Student: The target is a PAAR domain-containing protein: MAQRPVIRKGDTTSHGGVVVTGDETVVIFGQPMARVGDQVTCPRCNGTHVIVEGIETTGSDRKTALEGMKTSCGATLIASQRFYQLG
The starting nanobody, numbered sequentially along the chain, is: QVQLVESGGGLVQAGGSLRLSCAASGNISSFNNMGWYRQTPGSQRELVATINNTRGSYAGNTNYVDSVKGRFTISGDNAKNTVYLQMSSLKPEDTAVYYCNLLDFNSYYNGLYNYWGQGTQVTVSS

Tutor: Every structure and binding outcome here comes from computation, not measurement.

Student: Do S107Y and G111V together disrupt the binder's association with the target?

Tutor: Yes, predicted association is severely disrupted. In the starting binder's CDR3, Ser107 hydrogen-bonds to target Gln3, and Gly111 grazes target Thr58 and Leu86. The variant has no reliable pose. Added bulk may crowd the loop, but neither mutation can be blamed alone.

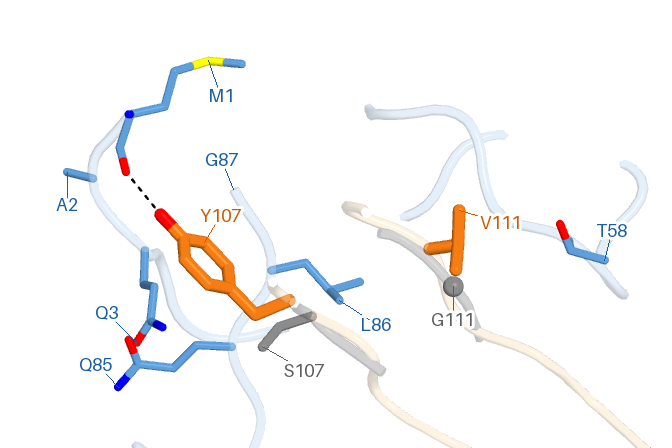
S107Y and G111V near target Gln3, Thr58 and Leu86, with old side chains gray, new ones orange and target residues blue. In every panel, a dashed line is a polar contact in that particular model; the text counts only contacts that most of the models share.

Student: Is it true that N53D would leave binding unaffected?

Tutor: No, binding is expected to rise, and this becomes the running best. In CDR2, Asn53 only brushes target Phe83 and Tyr84, whereas Asp53 hydrogen-bonds to Tyr84 through its backbone. Binder Asn33 switches its hydrogen bond from target Val27 to Tyr84, and binder Asn52 gains one to the backbone of target Phe29, though other CDR1 contacts are lost. No salt bridge appears, so the benefit may come from the loops resettling.

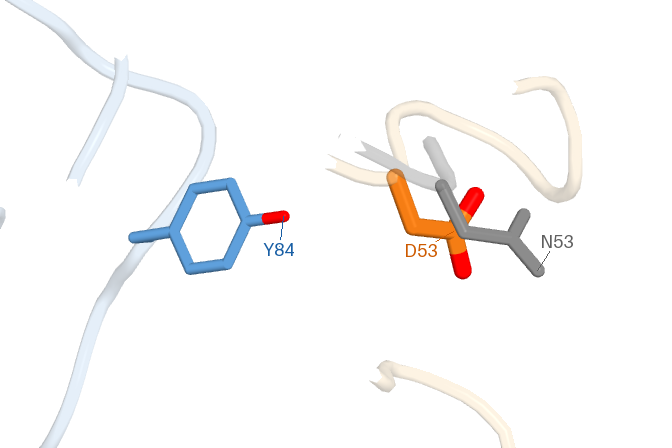
N53D beside target Tyr84.

Student: Is T50W a neutral change as far as binding goes?

Tutor: No, it's predicted to be highly detrimental. Thr50 in CDR2 rests against target Val27, and with tryptophan the binder cannot be placed with confidence. A large indole ring probably doesn't fit there.

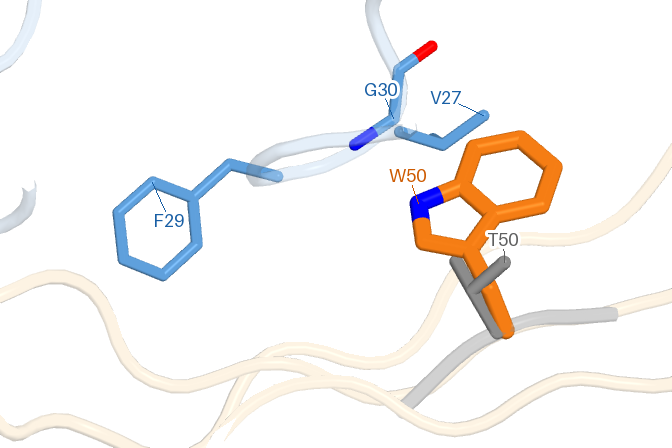
T50W laid onto the earlier pose, near target Val27, Phe29 and Gly30.

Student: What's the binding verdict on G111H?

Tutor: Unfavorable: much weaker predicted binding. Binder Gly111 makes only glancing contact with target Thr58, and the histidine variant has no dependable pose. Glycine may suit this loop's shape, but the contacts don't establish that.

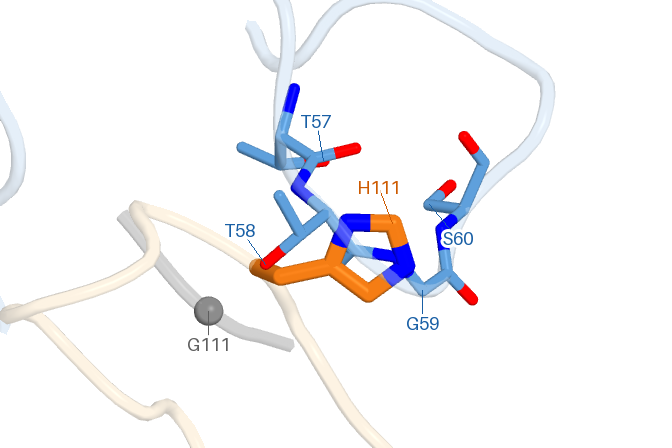
G111H laid onto the earlier pose, near target Thr57 to Ser60.

Student: Does pairing G111H with F105I bring about stronger binding than that of the running best?

Tutor: No; modelled binding roughly matches the running best, which stays. In CDR3, Phe105 lies against target Val6, Tyr84, Gln85 and Leu86; Ile105 keeps Tyr84 and Leu86 and adds target Ile28. Binder His111 just skims target Leu86. Since G111H alone fares so badly, F105I appears to make it tolerable, perhaps by giving the loop room to shift.

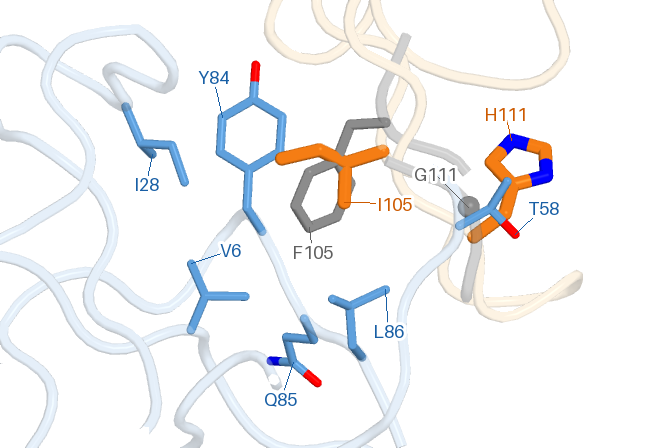
F105I and G111H with target Val6, Ile28, Thr58, Tyr84 and Leu86.

Student: Rate T50M with N114M: helps, hurts, or neutral?

Tutor: Hurts badly in the prediction, leaving no trustworthy pose. Methionine may be too long for binder Thr50's spot against target Val27, and it cannot reproduce the hydrogen bonds from CDR3's Asn114 to target Thr25. Either could be responsible.

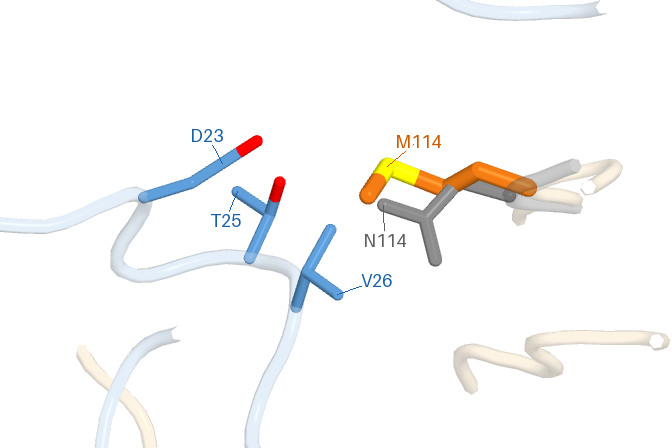
N114M laid onto the earlier pose, near target Asp23, Thr25 and Val26.

Student: Do N33I and N52W disrupt association with the target?

Tutor: Yes, computed association weakens. In CDR1, Ile33 contacts target Ile28 and Tyr84 but lacks Asn33's hydrogen bond to Tyr84. In CDR2, Trp52 still leans on target Phe29 but loses Asn52's bond to its backbone. Both mutations trade hydrogen bonding for hydrophobic surface, apparently a poor exchange here.

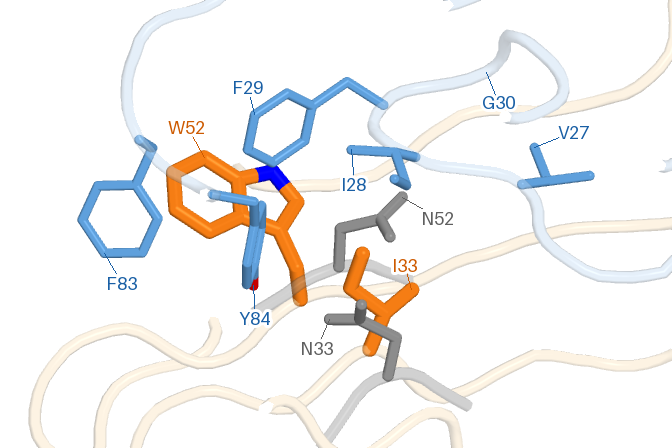
N52W and N33I with target Ile28, Phe29 and Tyr84.

Student: Is it true that N52E with F105I would leave binding unaffected?

Tutor: No, predicted binding rises, and both join N53D in the running best. Binder Glu52 keeps asparagine's packing on target Phe29 and the bond to its backbone, while adding packing and a hydrogen bond with target Tyr84. Binder Ile105 retains target Tyr84 and Leu86, and binder Asn33 regains its bond to the backbone of target Val27. Glutamate's longer reach plausibly helps it span both aromatic residues, though its contribution isn't isolated.

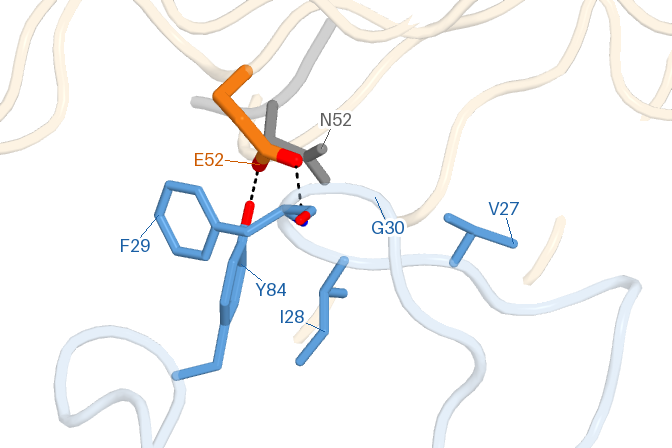
N52E with target Val27, Phe29 and Tyr84.

Student: Is L112Q a neutral change for binding?

Tutor: No, it's strongly detrimental in the model. Leu112 in CDR3 nestles against target Met33, Thr57 and Ser60. Glutamine keeps the Met33 contact and a backbone bond with target Thr58, and adds a hydrogen bond to target Thr64, but loses the other packing. A polar bond seemingly cannot replace leucine's hydrophobic fit.

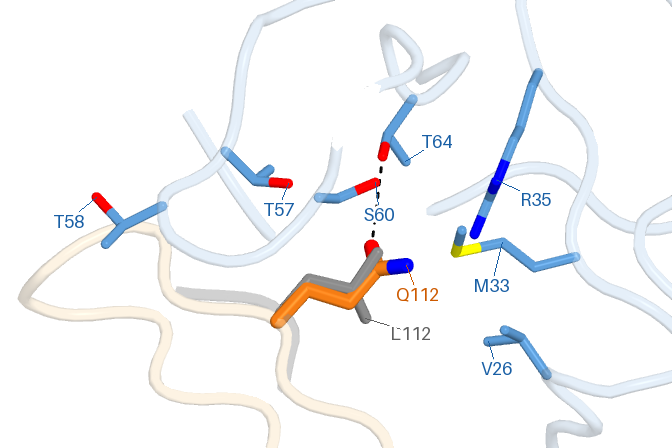
L112Q among target Met33, Thr57, Thr58, Ser60 and Thr64.

Student: What's the verdict on S107R with L112R?

Tutor: Unfavorable: far weaker binding is predicted. Binder Arg107 loses serine's backbone hydrogen bond to target Gln3. Binder Arg112 forms a salt bridge with target Asp23, and hydrogen-bonds to target Thr57 and Ser60 where leucine packs against them. Burying a charge may cost more than those bonds repay, though S107R could share the blame.

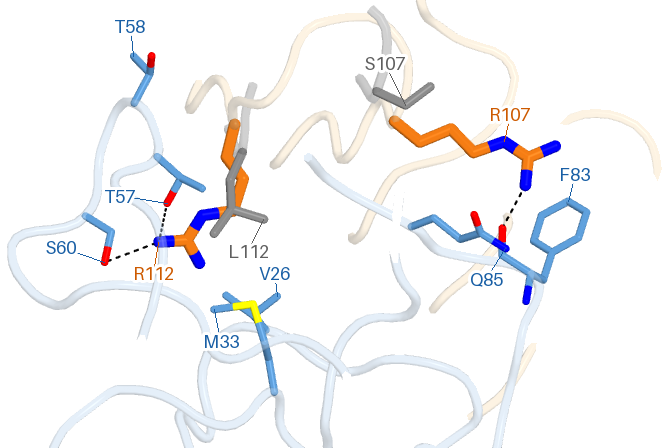
L112R and S107R with target Met33, Thr57, Ser60 and Gln85.

Student: Do S30G and F31L bring about stronger binding than that of the running best?

Tutor: Yes, stronger binding is predicted, and both are carried forward. In the running best's CDR1, Phe31 has no stable contact, whereas Leu31 settles against target Phe83 and Tyr84. Binder position 30 has no lasting contact either way. Leucine may fit the aromatic patch better, and glycine may help the loop bend, but their effects can't be separated.

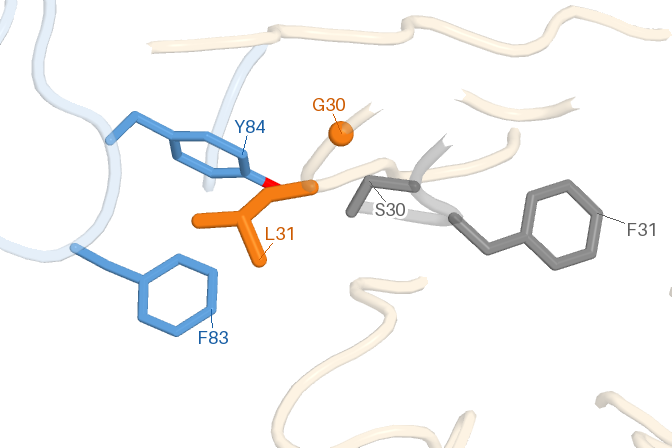
F31L and S30G near target Phe83 and Tyr84, with the old binder laid onto the new pose.

Student: Rate N33Y with N110Q: helps, hurts, or neutral?

Tutor: Hurts, with a large predicted loss and no convincing pose. Binder Asn33 bonds to the backbone of target Val27. Asn110 in CDR3 bonds to the backbone of target Gly87 and pairs backbones with target Thr58. Such bonds need precise reach, so either larger side chain could upset them.

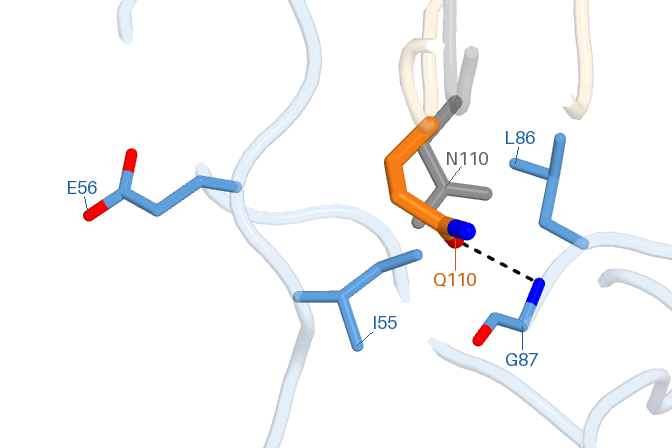
N110Q near target Ile55, Glu56, Leu86 and Gly87.

Student: Do D53N and Y58A disrupt the binder's association?

Tutor: No, modelled association is essentially unaffected, and the running best stays. Binder position 53 loses a faint contact with target Phe83, while binder Ala58 touches target Phe29 and Phe83, unlike the tyrosine it replaces. Either aspartate matters less by now, or the alanine offsets its loss.

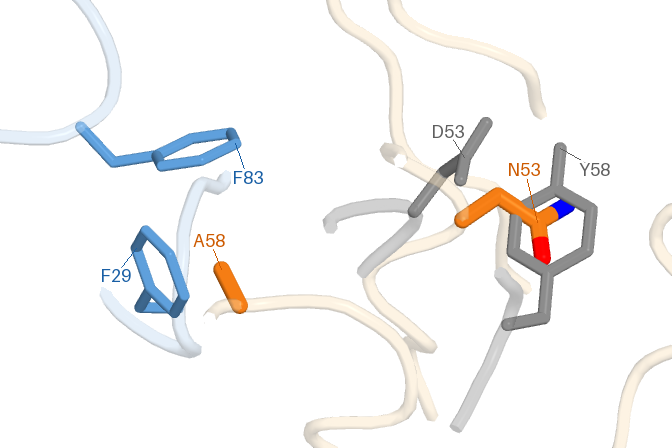
Y58A and D53N near target Phe29 and Phe83, with the old binder laid onto the new pose.

Student: Is it true that R55S with Y58A would leave binding unaffected?

Tutor: Yes, essentially unaffected in the prediction, and neither is kept. These CDR2 positions make no consistent target contact before or after, which probably explains the tolerance. The packing by binder Ala58 in the previous variant doesn't recur.

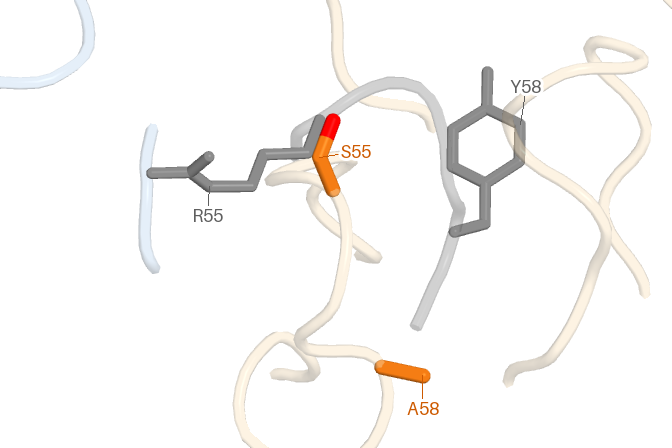
Y58A and R55S, with the old binder laid onto the new pose and no target residue close enough to draw.

Student: Is N33I with N114H neutral as far as binding goes?

Tutor: No, it's expected to be very detrimental. Binder His114 preserves asparagine's bond to the backbone of target Thr25 and adds packing there. Binder Ile33 contacts target Ile28 and Tyr84 but forfeits the bond to target Val27, and neighboring binder Asn32 loses its backbone bond to Tyr84. Those CDR1 losses are a plausible cause, although histidine may contribute.

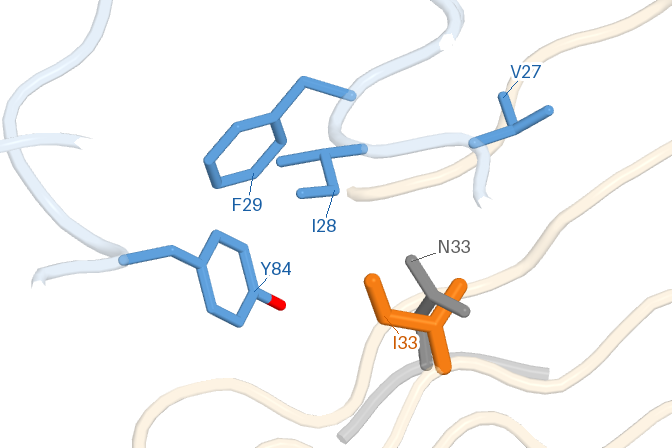
N33I with target Val27, Ile28, Phe29 and Tyr84.

Student: What's the binding verdict on S57P with N110H?

Tutor: Unfavorable: much weaker computed binding, with no reliable placement. Ser57 in CDR2 has no persistent target contact, but proline could distort that loop. Alternatively, histidine may fail to reproduce binder Asn110's bonds with target Thr58 and Gly87.

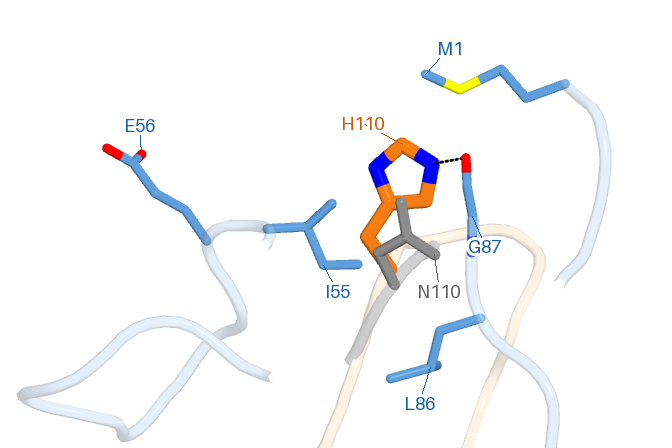
N110H near target Ile55, Glu56, Leu86 and Gly87.

Student: Do L31I and S107G bring about stronger binding than that of the running best?

Tutor: No, predicted binding weakens. Binder Ile31 meets target Phe83 and Tyr84 as leucine does, and binder Gly107 makes a backbone bond to target Gln3, which serine only brushes. However, binder Asn32 loses its backbone bond to Tyr84. Isoleucine's branch near the backbone may nudge CDR1, or glycine may loosen CDR3.

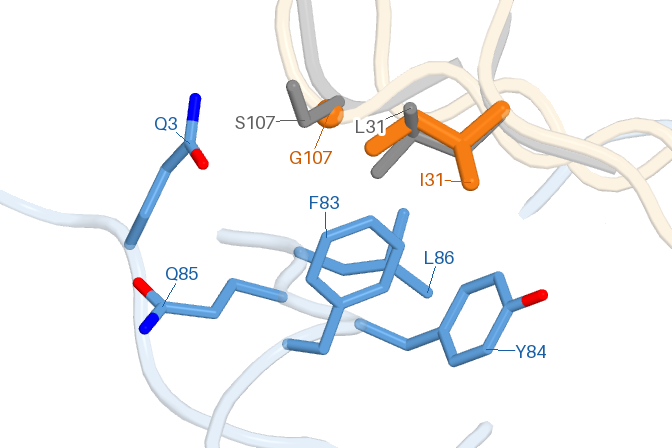
L31I and S107G with target Gln3, Phe83 and Tyr84.

Student: Which design is best overall?

Tutor: The one carrying S30G, F31L, N52E, N53D and F105I. It has a confidently modelled interface and far better predicted binding than the start: QVQLVESGGGLVQAGGSLRLSCAASGNISGLNNMGWYRQTPGSQRELVATIEDTRGSYAGNTNYVDSVKGRFTISGDNAKNTVYLQMSSLKPEDTAVYYCNLLDINSYYNGLYNYWGQGTQVTVSS

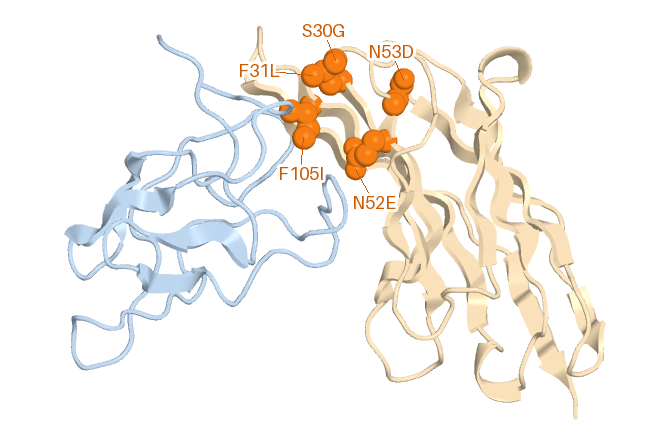
The final complex, with the target pale blue, the binder pale orange and side chains that differ from the start as orange spheres.

Student: What does this target want from a binder?

Tutor: The predictions favor moderately sized hydrophobic side chains on the target's loops: binder Leu31 on target Phe83 and Tyr84, binder Ile105 on target Tyr84 and Leu86, and binder Leu112 on target Met33 and Thr57. They also favor polar groups with suitable reach. Binder Glu52 links target Phe29 and Tyr84, while binder Asn33, Asn110 and Asn114 bond to the backbones of target Val27, Gly87 and Thr25, respectively. Aspartate at binder position 53 helps when introduced, though it may be dispensable later.

On the binder, the predictions argue against bulk at 50, polar or charged replacements at 112, and replacing those asparagines. Glycine is safest at 111, although histidine is tolerated alongside Ile105. Much of this rests on paired mutations, so the case for any single position is often an inference.